# Editing a nanobody against dolichyl-phosphate beta-glucosyltransferase

The target was dolichyl-phosphate beta-glucosyltransferase: MLKKDNEKPGNVSLVIPAYNEENRIKNVMTRYLDFFPGFELIVVCDGTDNTASIVKEFMNKYPQIKLLEFNERLGKGKGIIEGMKIARGNKIGFVDSDESIDPGDVGKMVDALSGADGVIASRRLKQSRVLIKQSLMRRISSKAFNILVNIIFNLGFEDTQCGAKFFRKEAISDVLNDLKTKEFEFDVELLWKLKTKGYNVVEYPITWKHSEGSSFSLFNGPKMIFSLLKVRLWG

The starting nanobody, numbered sequentially, was: QVQLVESGGGLVQAGGSLRLSCAASGFTISDSFSAWYRQAPGKEREWVAAIYWDGDEKKYADSVKGRFTISRDNAKNTVYLQMNSLKPEDTAVYYCYVWGRRSYWGQGTQVTVSA

Computed backbone of the complex, before any changes:
């Protein structure tokens, strides 16, 4: 009879990249600490506002919080890489600091790692729920991007860009030093390199809402295609 | 049934030492995040020391750095807090905290440091 291994204390490290998030970071940390008091939270601050100061106040109350401060803009990808380098958990992941994803779904994603090397959130599965939709233009651009990614990389995912992803430590450690990209291509590079090494990554349906942030912007199509091809050929 | 039992508290003169123990039953404490918290009368509960699930990384509140040491004995399924150079302001109820999918708290053990 097996011991209750699935009831072992969680060894989960959660990386939260936080560029100038002084208005959101308090709520994000509070929600995740309420749901998962024993997660190691690694906040990576590369901005110039009060985000780091707010995190330091939380560290006085929560020993499970770690803060990495940088005096230069790293970009999402490098911020995640730096956070993951110090992660001590057997399960390591990241979430965006924009409050779009319910922490309860994060818990279910982490549980799904019992059957996969990686679990990524998806807004586009049949069981997914999108409570607040993006603009029509953003939805069209997102679908076009996904088609392009699948043409170039043959990943087979419906949604590579959703802001919560979790991995077994051994899988992420195997690719972490090879990741080079900083922005939107980071998620694609990560998933492609994991697939290339034979790791099993699955999508998980989540409840998601669009978070209003800055003004709408579109990527330059040719630049996007070139960036993705560059990853595929030299990544 | 998960249970955490603290022991080792008591009355001690300033400058003295105590060793608190937190024995776990109903689950295995190895590979767990564990911490000691304390609550002085009229104050909020505050963390004092923590030991991460790999056993190698330890953190201490600034007020106790250099004086307190957290450790874990996996064979005895027990977390310890060695408290040296005790001060009257260390007087509090000390609580063991161990974390899994749920938070588990002990009942607390009183530490009183007299001048």
């Amino acid at each position: 009879m097996l011991k209750k291994d699935n009831e072992k204390p969680g060894n989960v490290s959660l990386v939260i990249p936080a560029y100038n998030e002084e208005n959101r970071i308090k709520n994000v940390m509070t929600r995740y600490l309420d749901f998962f008091p024993g997660f190691e939270l690694i906040v990576v601050c590369d901005g110039t506002d009060n985000t780091a100061s707010i995190v330091k106040e939380f560290m006085n109350k929560y020993p499970q919080i770690k803060l990495l401060e940088f005096n230069e803009r790293l970009g999402k990808g490098k911020g995640i890489i730096e956070g993951m380098k110090i992660a001590r958990g057997n399960k390591i992941g990241f979430v965006d600091s924009d409050e779009s994803i319910d922490p309860g779904d994060v818990g279910k994603m982490v549980d799904a790692l019992s059957g996969a090397d990686g679990v990524i959130a998806s807004r586009r599965l049949k069981q997914s729920r999108v409570l607040i939709k993006q603009s029509l233009m953003r939805r069209i651009s997102s679908k076009a991007f996904n088609i392009l990614v699948n043409i170039i990389f043959n990943l087979g995912f419906e949604d590579t860009q959703c802001g919560a992803k979790f991995f077994r430590k051994e899988a992420i450690s195997d690719v972490l030093n090879d990741l080079k990209t900083k922005e939107f291509e980071f998620d694609v590079e990560l998933l492609w390199k994991l697939k290339t090494k034979g790791y099993n990554v699955v999508e998980y349906p989540i409840t998601w809402k669009h978070s209003e942030g800055s003004s709408f912007s579109l990527f330059n199509g040719p630049k996007m295609i070139f960036s993705l091809l560059k990853v595929r050929l030299w990544g | 049934q998960v249970q955490l039992v603290e022991s080792g508290g008591g009355l001690v003169q300033a400058g003295g030492s105590l060793r608190l123990s937190c024995a776990a039953s109903g689950f295995t404490i190895s590979d767990s995040f564990s911490a000691w918290y304390r609550q002085a009368p009229g104050k909020e509960r505050e963390w004092v020391a923590a030991i991460y699930w790999d056993g190698d990384e330890k953190k201490y509140a600034d007020s106790v750095k250099g004086r307190f040491t957290i450790s874990r004995d996996n064979a005895k399924n027990t977390v310890y807090l060695q408290m040296n150079s005790l001060k009257p302001e260390d007087t509090a109820v000390y609580y063991c905290y161990v974390w899994g999918r749920r938070s588990y708290w002990g009942q607390g053990t009183q530490v009183t440091v007299s001048a």

All structures and outcomes here are computed predictions, so experiments might show something different.

## CDR1, CDR2 and the target's Arg88

Round 1 put glutamate in place of Ser32 in the nanobody's CDR1 and tyrosine in place of Asp54 in CDR2, and ranked far lower than the start. Ser32 had no stable partner, but Asp54 had formed a salt bridge with target Arg88. The variant could not be placed reliably, perhaps because that charge pair was gone, and the edits were dropped.

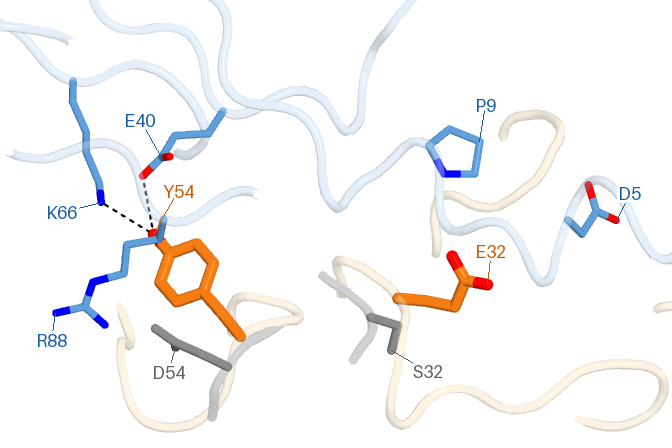
Glu32 and Tyr54 near target Pro9 and Arg88, with old side chains gray, new ones orange and target residues blue. Each close-up shows one of several predicted models, with close polar atoms joined by dashes; only those that persist from model to model count as bonds in the text.

In round 2, valine in place of Asp31 and threonine in place of Ser32 ranked about level with the start. Packing at position 31 moved from target Lys8 to Asn6, position 32 stayed disengaged, and framework Tyr37 gained a hydrogen bond to the backbone of target Lys61. These CDR1 positions seemed tolerant, but neither edit was kept.

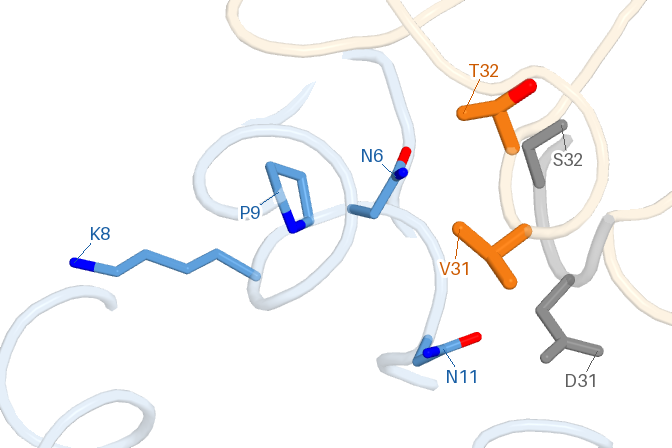
Val31 and Thr32 with target Asn6, Lys8 and Asn11.

## CDR2 across the target's loops and strands

Round 3 tried tryptophan in place of Ala50 and phenylalanine in place of Lys59, giving a far poorer predicted binder with no dependable pose. Both original residues had rested against target Pro63, and Lys59 had hydrogen-bonded to the backbone of target Pro63 and Ile65. A phenyl ring cannot donate those bonds, and tryptophan may have crowded a spot suited to a methyl group.

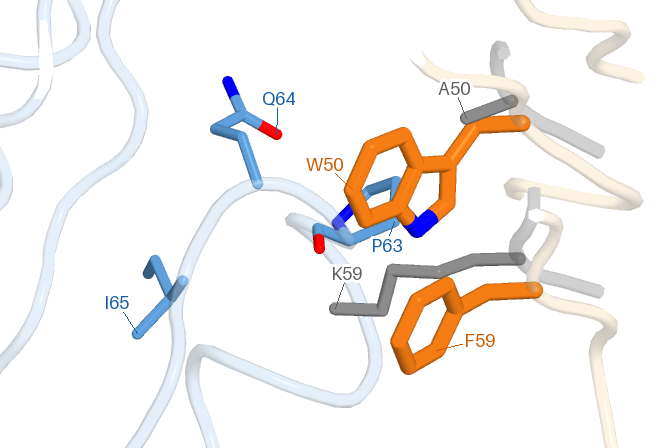
Trp50 and Phe59 with target Pro63, Gln64 and Ile65.

With proline in place of both Trp53 and CDR3's Arg101, round 4 ranked far lower. Trp53 had covered target Asn11, Glu40, Arg88 and Gly89 and bonded to the Arg88 backbone, while Arg101 had paired with target Asp111. Proline offers neither a broad face nor a charge and restricts the backbone, any of which could explain why no convincing complex emerged.

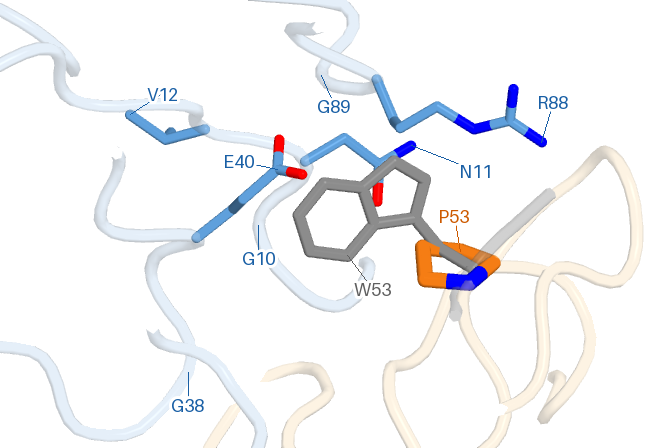
Pro53, overlaid on the earlier pose, with target Asn11, Glu40 and Arg88.

Round 5 made a single edit, glutamate in place of Tyr52, and was predicted to bind far worse. The tyrosine had lain against target Glu40 and Lys66 and hydrogen-bonded to the Pro63 backbone. The pose became uncertain, probably because the edit removed the ring and brought a negative charge near Glu40.

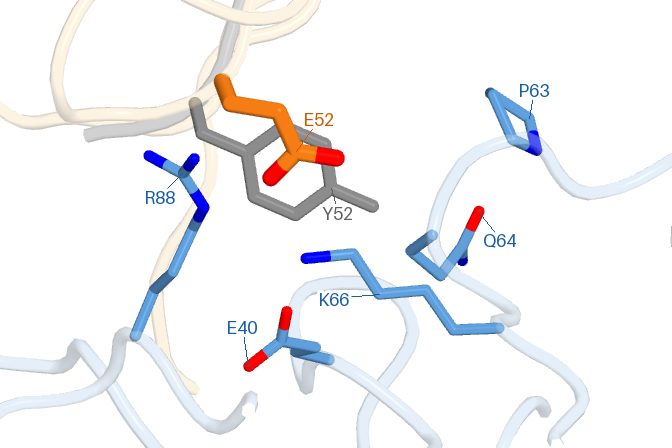
Glu52 with target Glu40, Pro63 and Lys66.

Leucine in place of Glu57 and proline in place of Gly100 made round 6 a poorer predicted binder, with no settled placement. Despite lying near the like charge of target Glu40, Glu57 had formed salt bridges with target Lys66 and Arg88, whereas Gly100 only grazed target Pro9. Losing the bridges may have outweighed any relief from repulsion, though proline could also have distorted CDR3.

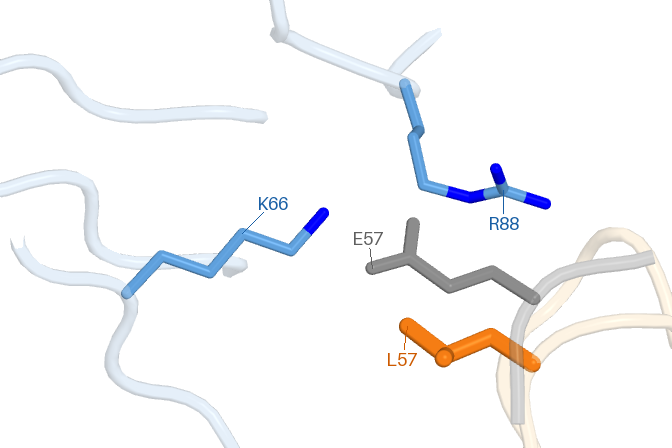
Leu57 with target Lys66 and Arg88.

Round 7 combined tyrosine in place of Phe33 with lysine in place of Asp54, and ranked far lower. Phe33 had leaned on target Gln64, and Asp54 had paired with target Arg88. Facing that arginine with a positive charge was a plausible fault, but the variant had no trustworthy pose, and the added hydroxyl may also have mattered.

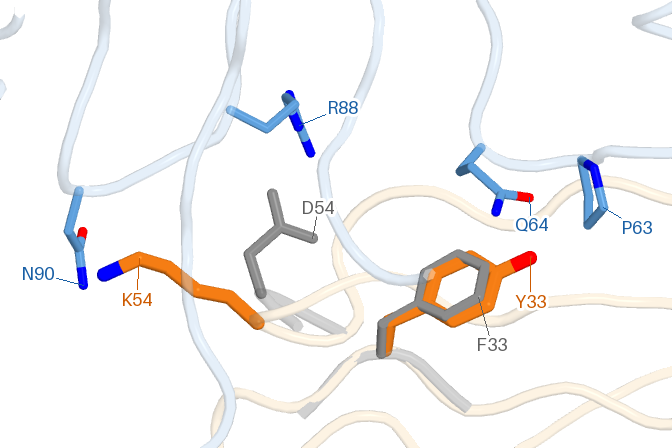
Tyr33 and Lys54, overlaid on the earlier pose, with target Gln64 and Arg88.

## The CDRs around the target's Pro9 and Glu40

In round 8, tyrosine in place of Gly100 and serine in place of Arg101 left the ranking essentially unchanged. Tyr100 settled against target Pro9, while Ser101 only brushed target Pro9 and Gly10 and lacked the salt bridge to Asp111. Either that bridge mattered little or the new packing offset its loss. The start remained the best design so far.

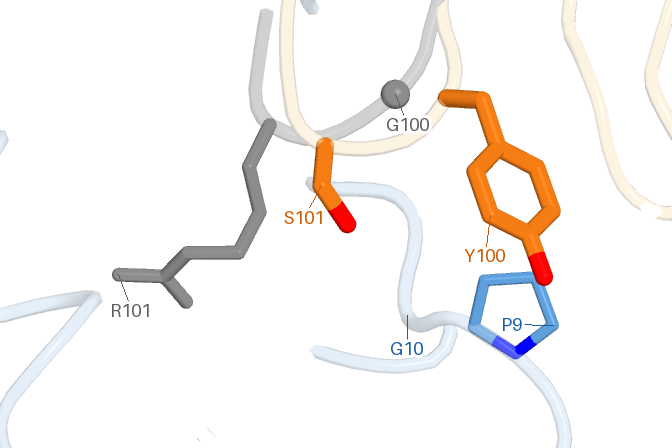
Tyr100 and Ser101 with target Pro9 and Gly10, the old binder overlaid on the new pose.

Round 9, with glycine in place of Asp31 and glutamate in place of Trp53, was predicted to bind far worse. Asp31 had touched target Lys8, while Trp53 had covered the patch around target Glu40. Swapping a large ring for an acid beside another acid was the likelier reason that no reliable pose was found.

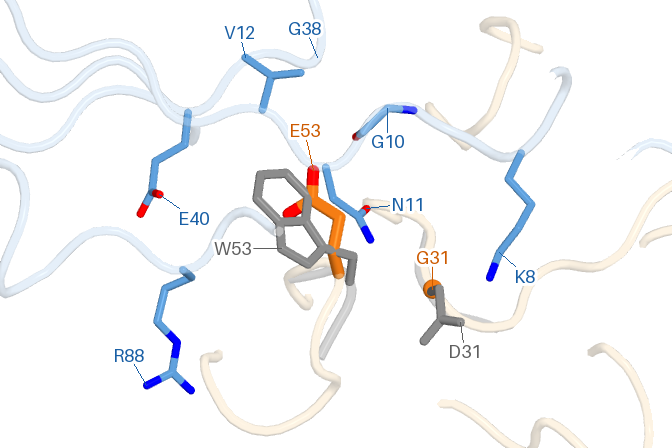
Gly31 and Glu53, overlaid on the earlier pose, with target Lys8, Glu40 and Arg88.

Round 10 put phenylalanine in place of Tyr52 and alanine in place of Gly100, and ranked higher. Phe52 stayed against target Glu40, traded Lys66 for Gln64 and gave up the hydrogen bond to Pro63. Ala100 had no lasting contact, while the nanobody's Phe33 also reached target Gly38. The tyrosine hydroxyl thus looked dispensable, though neither edit could be credited alone. Both were carried forward in the best design so far.

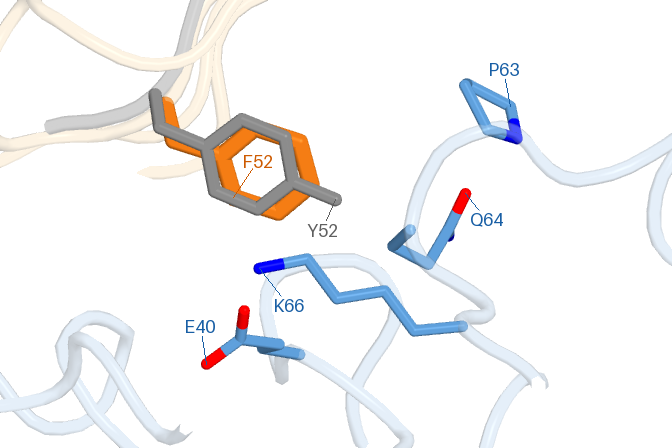
Phe52 with target Glu40, Pro63, Gln64 and Lys66.

Threonine in place of Phe33 and phenylalanine in place of Arg101 made round 11 a poorer predicted binder than that design. Phe101 added target Glu7 to the Pro9 contact that arginine now made. However, Thr33 lost the ring's packing against target Gly38 and Gln64, and Phe52 came away from target Glu40, suggesting that Phe33 helped seat CDR2.

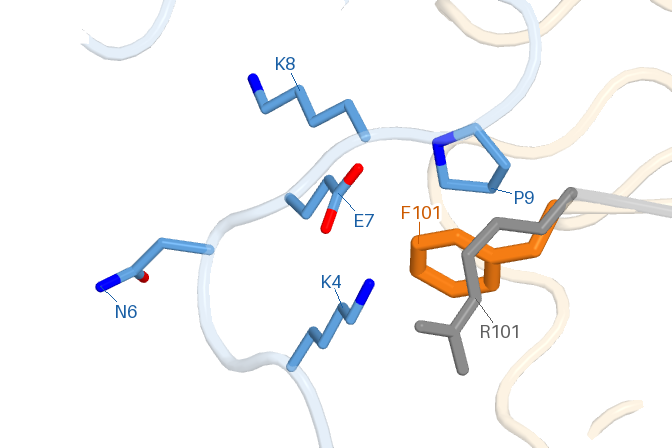
Phe101 with target Glu7, Lys8 and Pro9.

Round 12 tried asparagine in place of Trp53 and leucine in place of Lys59, and ranked far lower. Asparagine is probably too small to span target Asn11 to Arg88 as tryptophan had, and leucine cannot replace lysine's bonds to the target backbone at Pro63 and Ile65. Either loss could have left the pose unresolved.

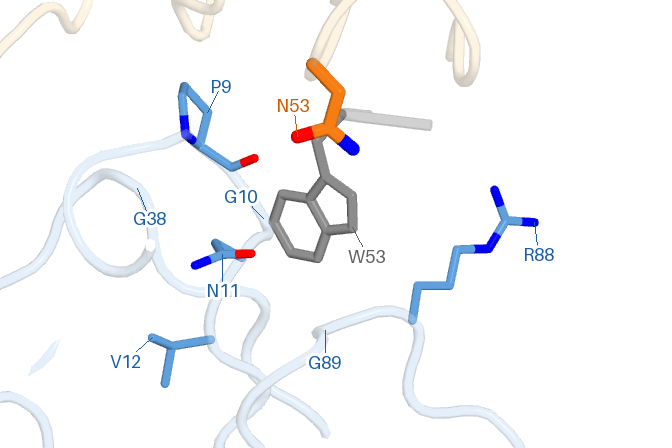
Asn53 with target Asn11, Arg88 and Gly89.

With tyrosine in place of Arg101 and glycine in place of Ser103, round 13 was predicted to bind worse. Tyr101 merely skimmed target Glu7, Lys8 and Pro9, where arginine had packed against Pro9, and Gly103 lost a faint contact with target Pro37. New backbone hydrogen bonds from the nanobody's Thr28 and Ser30 to target Lys8 apparently did not make up for a looser CDR3.

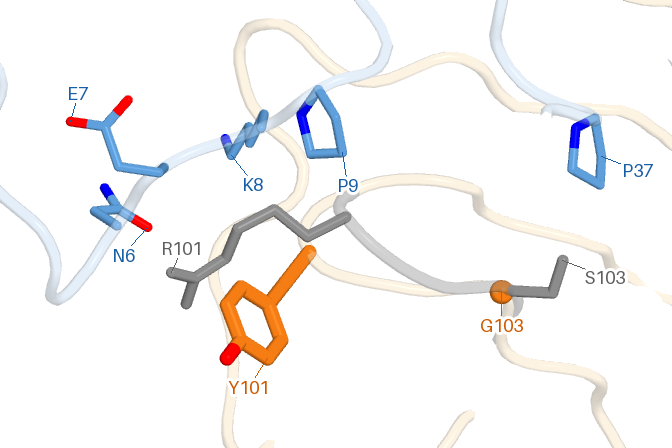
Tyr101 and Gly103 with target Glu7, Lys8, Pro9 and Pro37.

In round 14, glycine in place of Asp31 and threonine in place of Ser32 ranked about even with the best design so far, and were not kept. Position 31 retained its backbone hydrogen bond to target Asn11, which needs no side chain. Position 32 lost a light touch on Asn11, and the nanobody's Phe52 left target Glu40. Tolerance of Gly31 here further implicated Glu53 in round 9.

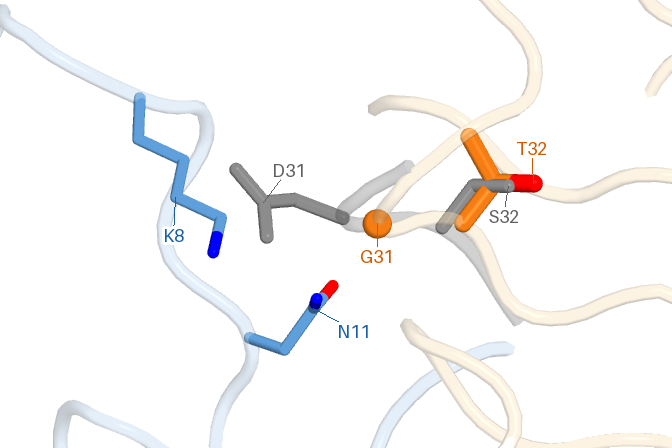
Gly31 and Thr32 with target Lys8 and Asn11.

## CDR3 along the target's Pro37 and Gly38

Round 15 put serine in place of Trp99 and lysine in place of Ala100, giving a far better predicted binder. Trp99 had lain over target Gly10, Pro37 and Gly38. Ser99 still touched Pro37 and hydrogen-bonded to the backbone of both Pro37 and Gly38, while Lys100 packed against target Pro9 and made a backbone-to-backbone bond with Gly38.

Elsewhere, the nanobody's Phe33 reached target Pro63, and its Trp47 and Trp53 gained bonds to the target backbone at Met59 and Gly10, respectively. Removing bulk may have let CDR3 approach the exposed peptide groups, though the edits were not tested separately. Both were kept.

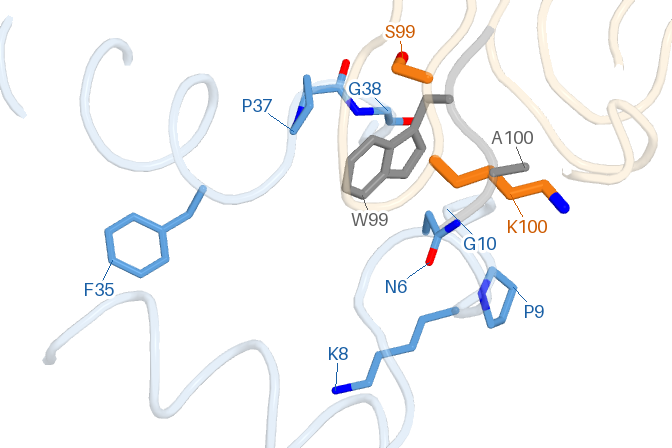
Ser99 and Lys100 with target Pro9, Gly10, Pro37 and Gly38.

## The CDR2 tip between the target's Asn11 and Arg88

Phenylalanine in place of Trp53 ranked higher in round 16 and was carried forward. The smaller ring gave up hydrogen bonds to the backbone of target Gly10 and Gly38 but still packed against Asn11, Val12, Glu40, Arg88 and Gly89. The nanobody's Phe52, Asp54 and Lys100 gained packing with target Lys66, Arg88 and Gly10, respectively, although its Arg101 lost a bond to the Pro9 backbone. A more compact ring may have let its neighbours settle closer.

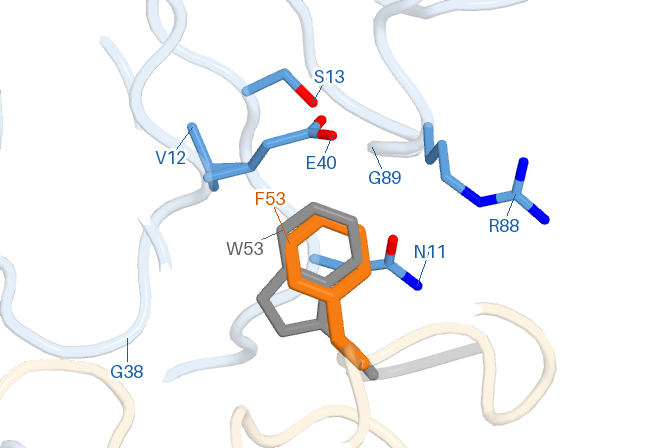
Phe53 with target Asn11, Val12, Glu40, Arg88 and Gly89.

Round 17 put glycine in place of Phe53 and was predicted to bind far worse. With no side chain left to cover that patch, the nanobody had no credible pose. This single edit suggested that the ring's packing was central to the interface.

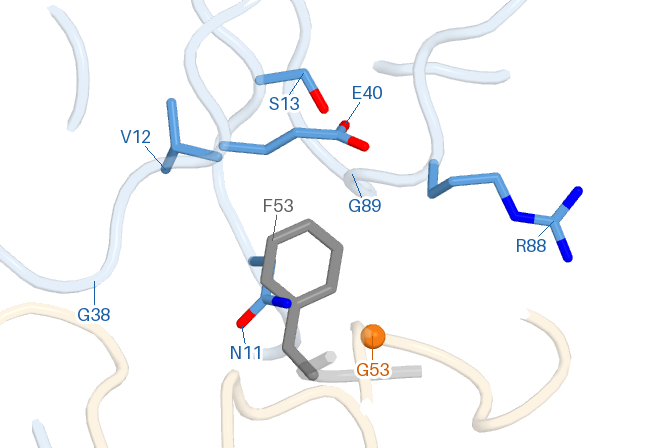
Gly53 with target Asn11, Val12, Glu40, Arg88 and Gly89.

## The whole interface

The best design overall came from round 16, carried Phe52, Phe53, Ser99 and Lys100, and ranked far higher than the start: QVQLVESGGGLVQAGGSLRLSCAASGFTISDSFSAWYRQAPGKEREWVAAIFFDGDEKKYADSVKGRFTISRDNAKNTVYLQMNSLKPEDTAVYYCYVSKRRSYWGQGTQVTVSA

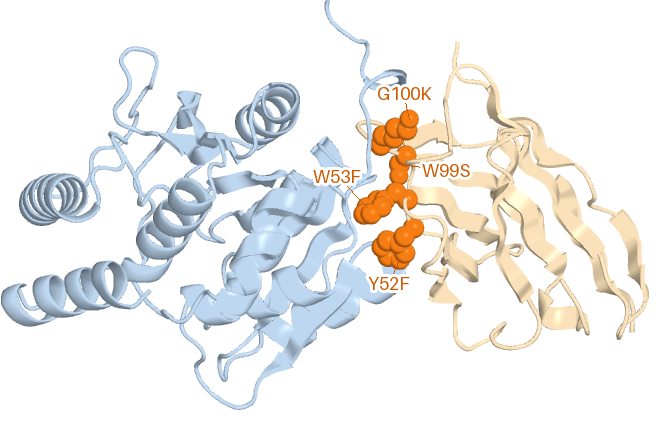
The final complex, with the target pale blue, the binder pale orange and side chains that differ from the start as orange spheres.

The predictions favored aromatic rings at binder positions 33, 52 and 53, with phenylalanine preferred to tryptophan at 53. They also favored Ser99 and Lys100 together, bonding to the target backbone at Pro37 and Gly38. The binder's Asp54 and Glu57 facing target Arg88, and its small Ala50 and hydrogen-bonding Lys59 beside target Pro63, looked worth keeping, although each was changed only alongside another edit. Binder positions 31 and 32 tolerated some variation.

The predictions argued against acids at binder positions 52 and 53, near target Glu40, and against losing the ring at 53. Less directly, they also disfavored prolines in these loops and hydrophobic replacements for CDR2's charged residues.